Biochemist: The target is bovine von Willebrand factor A domain-containing protein 7 (VWA7), possibly just one domain, and the binder is a nanobody.

Target: ASSLSFVLDTTGSMGEEINAAKIQARHIVEQRRGTPMEPTQYVLVPFHDPGFGPVFTTSDPDSFWQQLNEMHALGGGDEPEMCLSALELALLHTPPLSDIFVFTDASPKDAFLTNRVESLTQERRCRVTFLVTEDPSRAQGRARREVLSPLRFEPYEAVALASGGEVIFTEDQYIQDVAAIVGDSIADLVTLPL

Starting nanobody: QLQLVESGGGLVQPGGSLRLSCAASGFTFSYYGMAWVRQPHGKGLEYIATISGSGSRTYYSDSVKGRFTISRDNAKNTLYLQMNSLKPEDTAMYYCATPSYFWGGYEDYKGQGTQVTVSS

Structure prediction before any mutation:
Amino acid sequence: ASSLSFVLDTTGSMGEEINAAKIQARHIVEQRRGTPMEPTQYVLVPFHDPGFGPVFTTSDPDSFWQQLNEMHALGGGDEPEMCLSALELALLHTPPLSDIFVFTDASPKDAFLTNRVESLTQERRCRVTFLVTEDPSRAQGRARREVLSPLRFEPYEAVALASGGEVIFTEDQYIQDVAAIVGDSIADLVTLPL
Amino acid sequence: QLQLVESGGGLVQPGGSLRLSCAASGFTFSYYGMAWVRQPHGKGLEYIATISGSGSRTYYSDSVKGRFTISRDNAKNTLYLQMNSLKPEDTAMYYCATPSYFWGGYEDYKGQGTQVTVSS
Repeated sequence: ASSLSFVLDTTGSMGEEINAAKIQARHIVEQRRGTPMEPTQYVLVPFHDPGFGPVFTTSDPDSFWQQLNEMHALGGGDEPEMCLSALELALLHTPPLSDIFVFTDASPKDAFLTNRVESLTQERRCRVTFLVTEDPSRAQGRARREVLSPLRFEPYEAVALASGGEVIFTEDQYIQDVAAIVGDSIADLVTLPL
Repeated sequence: QLQLVESGGGLVQPGGSLRLSCAASGFTFSYYGMAWVRQPHGKGLEYIATISGSGSRTYYSDSVKGRFTISRDNAKNTLYLQMNSLKPEDTAMYYCATPSYFWGGYEDYKGQGTQVTVSS
């Protein structure tokens, strides 16, 4: 059995990303409907500052849609965020040979987890794809006088590589189209025997 | 033990070229993105170029775009910066950098640097 699993940054700027997750889920479910590759489980793990979770799981795609629709962008939240902690939790609840999609606009606060999460993706044989709505080359913090390292997203790159997935950087106005294309591409490339 | 050693700096006239190298050891070089960072005397750090672990993705600051080229040779564990059309404002200490995520945080590791001086 396989899962469609989402790890969603719910900080205040993430409205477009939540919509993109819904579009992507629809594309994957409709592409796989009536085939052996249809997901039998759906997993959702939100994260924000200071926390992450809880895990939401269901076998019903309509319940999954409803849970996504109830996700609200929460105010506040500093960059970076607890993304890798949420991803670890998702991996522990996602059956093997599943796809996990991570939506965030922030680098990880918990980068020390990188090696652990890499290992877990390989043990669970899950593919992790990050959809990041940020320009990694941006060197200036928003309203602050801080310098942002362009290497701050390398933990996501390392996890994606270890899992056979990728990191896709895009912008808010394009995220829904990008998520749809990634959903179509993933549906075509996943040929897991069951 | 992680080690980054920069070389290739020196004195050059405006309009000239230099090629910087960074020898890396103590980690699996090809897994990690790398950056060049410079610090003019008495000023803050400026990230000027980055390259992904595979070499497939690069970024350049506006101050060097079109003049500098970052590259890497994963077989030799070496990062490069080709600097063309050098200007006096390029005078700085140049460091290579890689991610380091110890002790519950994230912080770039930098080598000792190599001085580039462009005479006016």

What is the site like?

Structural biologist: It is largely helical, with adjoining loops and a strand. The structures and binding effects I describe are computed, not measured. Numbering is sequential along each chain, not an antibody scheme.

Biochemist: Round one changes the nanobody's G to W at position 33, Y to L at 59 and Y to M at 106. What happens?

Structural biologist: Predicted binding stays equally poor. Neither design can be placed reliably on the target, and the start remains our reference, the design to beat.

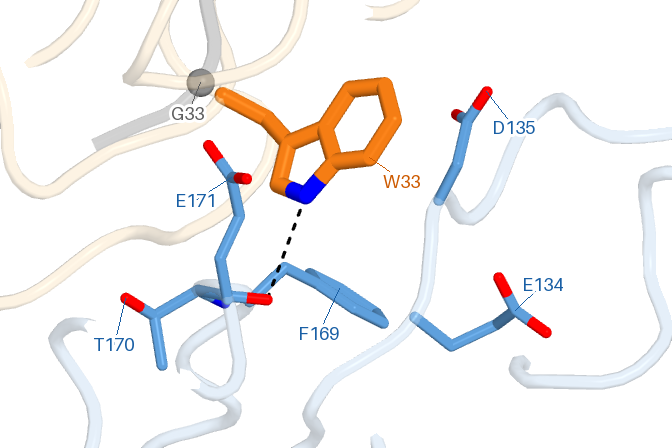
G to W at position 33, overlaid on the new pose near target F169, with the old side chain gray, the new orange and target residues blue. These views use one predicted model apiece and draw its polar contacts as dashes; some don't hold up in repeat predictions, and the text doesn't count them.

Biochemist: And S to Y at position 56, S to R at 100 and W to I at 103?

Structural biologist: Predicted affinity is just as poor, with no dependable contacts to interpret. Still, this version becomes the reference, carrying all three substitutions forward.

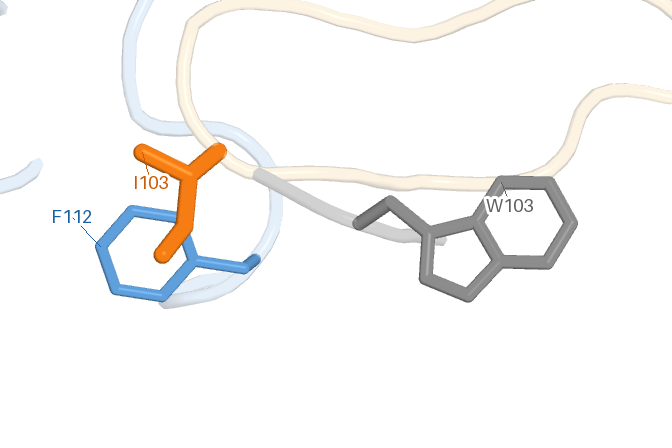
W to I at position 103, overlaid on the new pose near target F112.

Biochemist: What about G to L at position 33, I to Y at 103 and G to D at 105?

Structural biologist: Again predicted binding is unchanged and the placement uncertain. The reference stays.

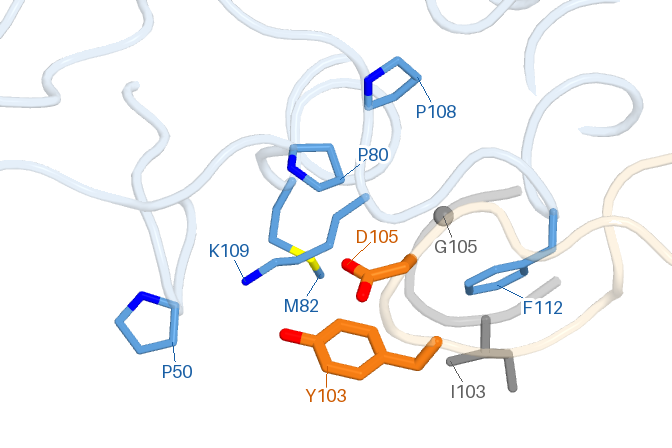
I to Y at position 103 and G to D at 105, with target P108, K109 and F112.

Biochemist: Next come Y to S at position 56, Y to W at 101 and F to S at 102.

Structural biologist: These are predicted to boost binding greatly, and all enter the reference. A credible pose emerges, with W101 against target A111, T114, E154, P155 and A158. Binder S102 only grazes target F112, and the restored S56 makes no consistent contact. That suggests W101 matters most, though this round cannot separate the three.

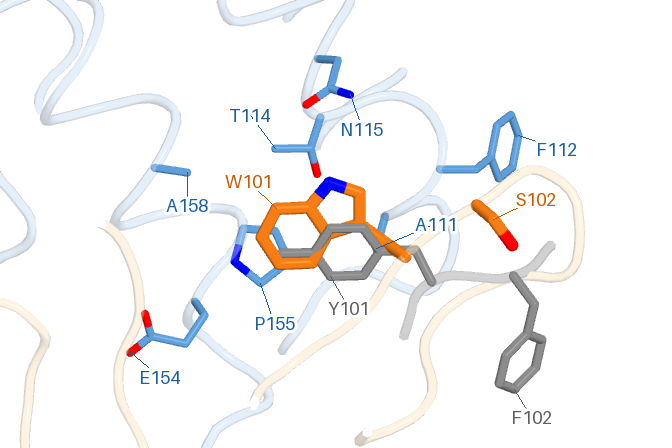
Y to W at position 101 and F to S at 102, with target A111, F112 and P155.

Biochemist: What does W to Y at position 101 do alone?

Structural biologist: Predicted affinity is far lower, so W101 stays. The pose becomes unreliable, showing that this design depends on the tryptophan. Its larger double ring probably spans the gap between two target helices better than tyrosine can.

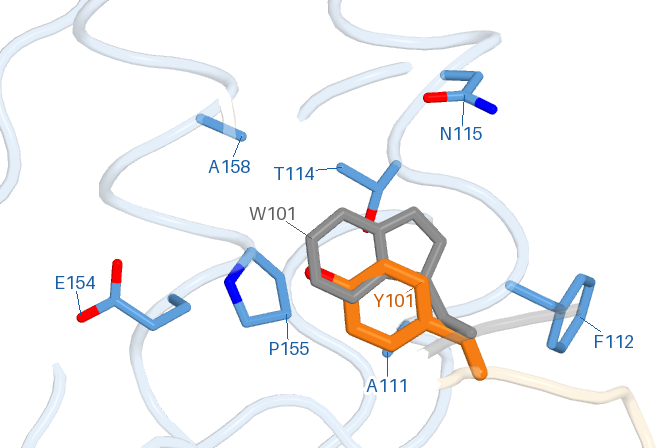
W to Y at position 101, with target A111, T114, P155 and A158.

Biochemist: And Y to Q at position 59 with W to S at 101?

Structural biologist: That variant is predicted to bind far more weakly and is dropped. In the reference, Y59 rests on target S137 and W101 bridges the helices; now no placement is convincing. Losing the tryptophan's bulk could be explanation enough.

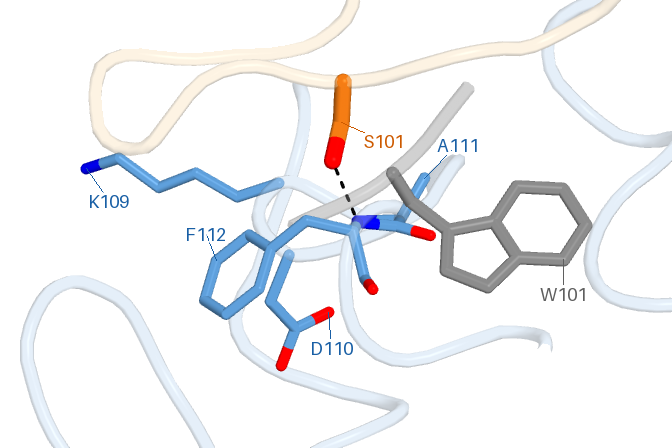
W to S at position 101, overlaid on the new pose near target A111 and F112.

Biochemist: How about T to M at position 50 and S to R at 52?

Structural biologist: Predicted binding is about the same, and neither is kept. M50 adds target L151 to the P150 contact T50 makes, while R52, unlike serine, forms salt bridges with target E154 and E157. Binder Y47 gains target L148, and binder Y59 hydrogen-bonds to the target's S137 backbone. However, binder R57 loses its salt bridge to E157, perhaps cancelling those gains.

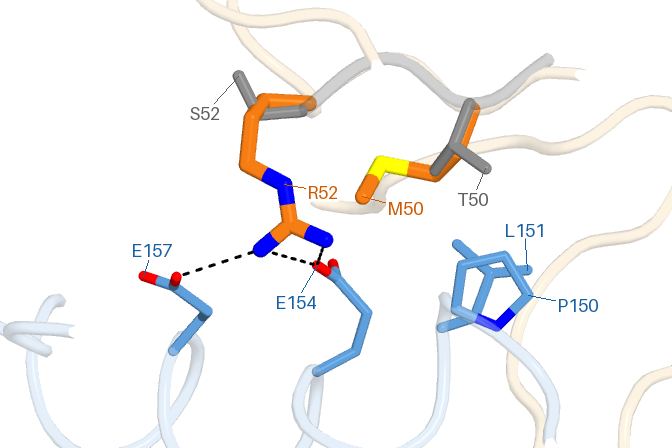
T to M at position 50 and S to R at 52, with target P150, L151, E154 and E157.

Biochemist: Then W to Y at position 101, S to W at 102 and I to S at 103?

Structural biologist: They are predicted to diminish binding sharply, so the reference holds. Binder S102 and I103 only brush target F112 beforehand, and afterwards the pose is uncertain. A tryptophan next door apparently cannot replace W101.

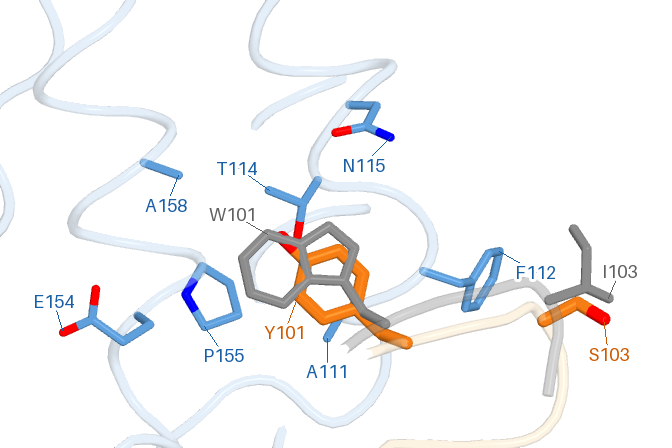
W to Y at position 101 and I to S at 103, with target A111, F112 and P155.

Biochemist: And T to L at position 50 with W to Y at 101?

Structural biologist: Predicted binding is much weaker, and both are discarded. With no trustworthy pose, I cannot tell whether leucine keeps threonine's contact with target P150, but it does not rescue Y101.

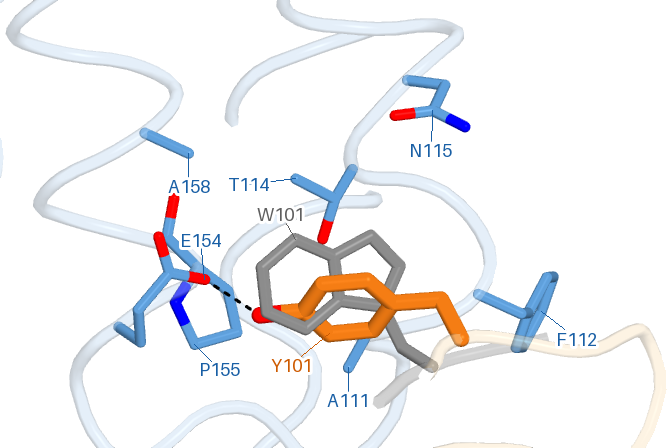
W to Y at position 101, with target T114, N115, E154 and P155.

Biochemist: What of G to Y at position 53 and G to D at 104?

Structural biologist: Predicted affinity is higher, and both join the reference. Neither glycine has a lasting contact. Y53 now lies against target L161, while D104 remains unengaged and binder Y106 loses target A111. Covering the hydrophobic leucine plausibly helps, although Y53 is not tested alone.

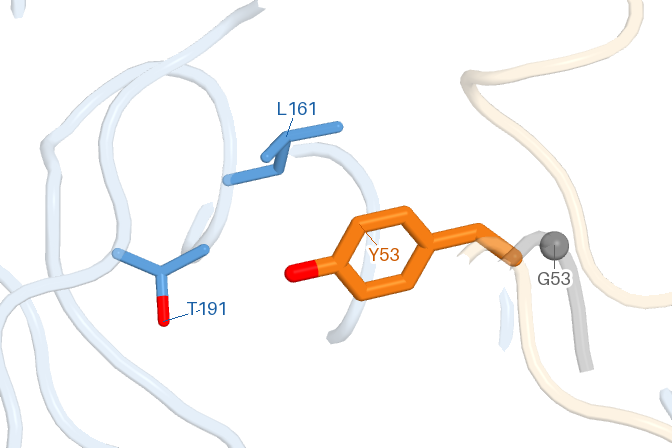
G to Y at position 53, with target L161 and T191.

Biochemist: And A to W at position 35?

Structural biologist: The nanobody is predicted to bind much more weakly, so A35 stays. Its methyl group sits against target L151, probably leaving no room for tryptophan, which yields no clear pose.

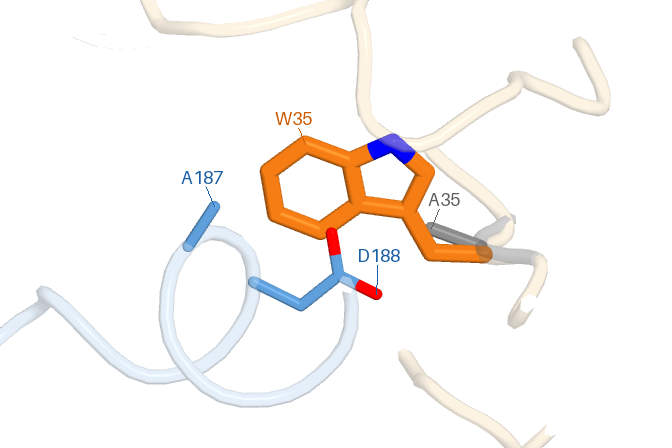
A to W at position 35, overlaid on the new pose near target A187 and D188.

Biochemist: What about T to H at position 50 with S to R at 52?

Structural biologist: This pair is predicted to boost binding and is carried forward. Where T50 only skims target P150 and L151, H50 presses against S137 and P150. R52 replaces an idle serine and pairs with the negative charge of target E157. Arginine brings no net gain alongside M50 earlier, so any benefit may depend on its neighbours.

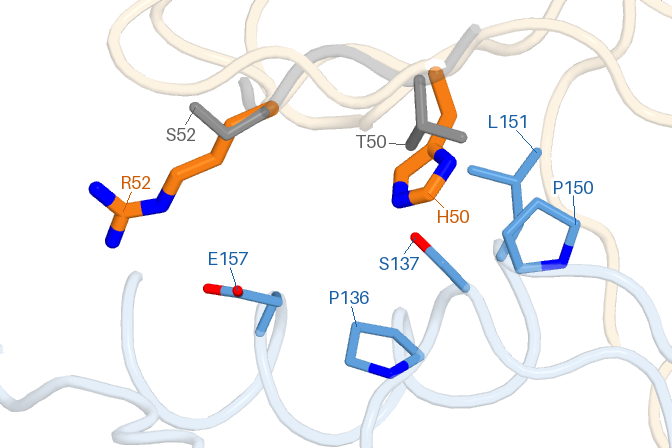
T to H at position 50 and S to R at 52, with target S137, P150 and E157.

Biochemist: Next, W to Y at position 101, I to G at 103 and Y to W at 106?

Structural biologist: Predicted affinity is much lower, leaving the reference unchanged. There, Y106 touches target L151, R152 and P155 and hydrogen-bonds to the L151 backbone. The variant cannot be positioned reliably, but losing W101 could explain that, so we learn little about 103 or 106.

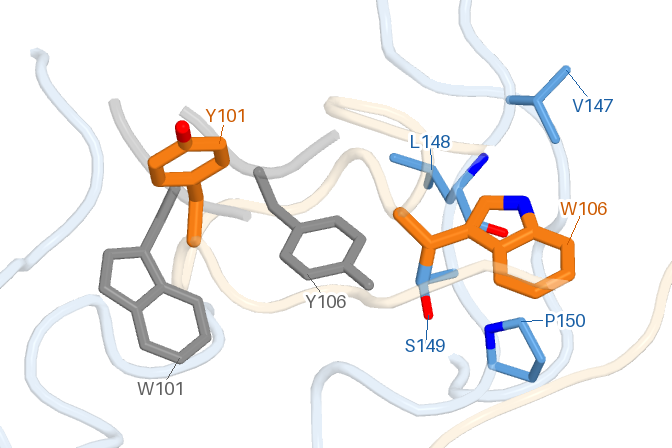
Y to W at position 106 and W to Y at 101, overlaid on the new pose near target V147 through P150.

Biochemist: And H to Y at position 50 with Y to W at 106?

Structural biologist: This design is predicted to bind more tightly and becomes the reference. Y50 gives up target S137, keeps P150 and adds L151 and E154, hydrogen-bonding to the glutamate. W106 loses the backbone hydrogen bond but reaches target A111 as well as L151, R152 and P155. Binder R52, R57 and Y59 gain packing against target E157, F169 and S137, respectively. Broader aromatic coverage may explain the gain, though neither substitution is isolated.

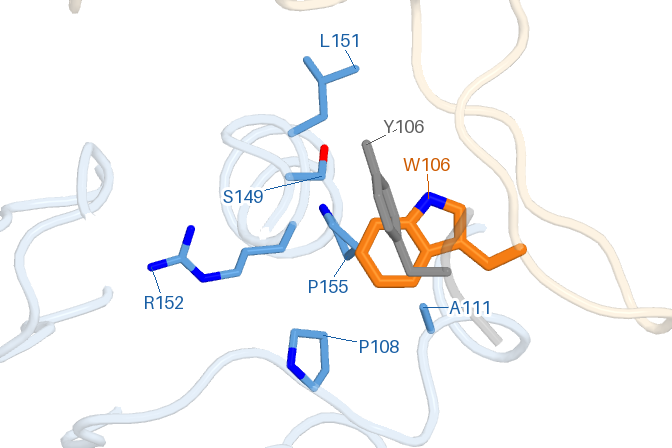
Y to W at position 106, with target A111, L151, R152 and P155.

Biochemist: What does G to R at position 33 do?

Structural biologist: It is predicted to diminish binding greatly and is not kept. The G33 backbone hydrogen-bonds to target E154, whereas arginine leaves the pose undefined. Despite its complementary charge, it probably crowds that close approach.

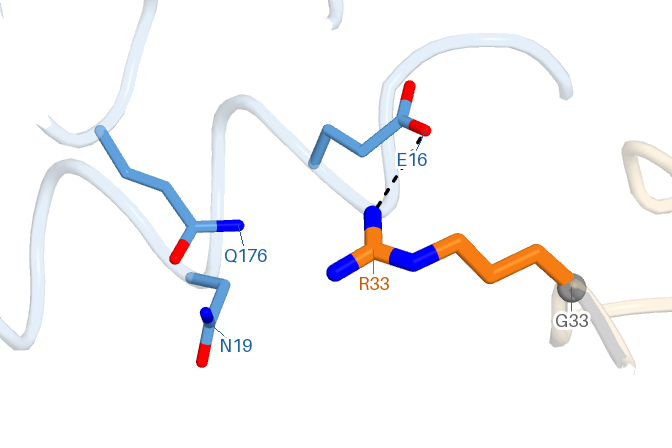
G to R at position 33, overlaid on the new pose near target E16, N19 and Q176.

Biochemist: Which design is best overall?

Structural biologist: The one from round fourteen, with a confidently modelled interface and far stronger predicted binding than the start: QLQLVESGGGLVQPGGSLRLSCAASGFTFSYYGMAWVRQPHGKGLEYIAYIRYSGSRTYYSDSVKGRFTISRDNAKNTLYLQMNSLKPEDTAMYYCATPRWSIDGWEDYKGQGTQVTVSS

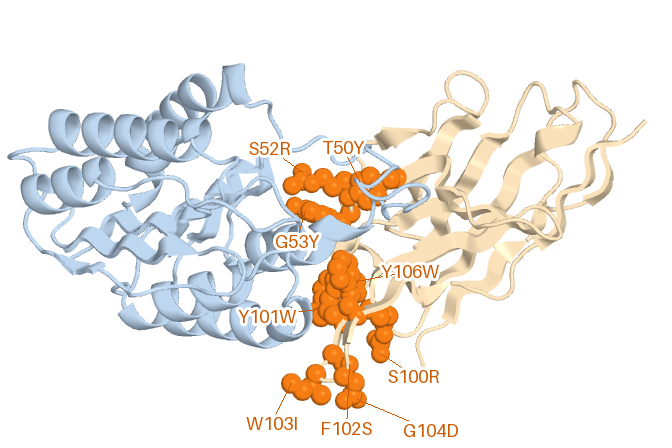
The whole final complex, target pale blue and binder pale orange, with side chains that differ from the start as orange spheres.

Biochemist: So what does this target want?

Structural biologist: Above all, the predictions favor tryptophan at binder position 101, bridging two helices and, in the final model, hydrogen-bonding to target N115. On evidence from paired substitutions, they also favor aromatics: Y50 and W106 around target L151, and Y53 on target L161. Positive charge suits the acidic edge, where binder R52 pairs with target E157 and E166, and binder R57 with E157. Binder G33 and A35 seem best left small. The substitutions to avoid are arginine at 33, tryptophan at 35, and tyrosine or serine at 101.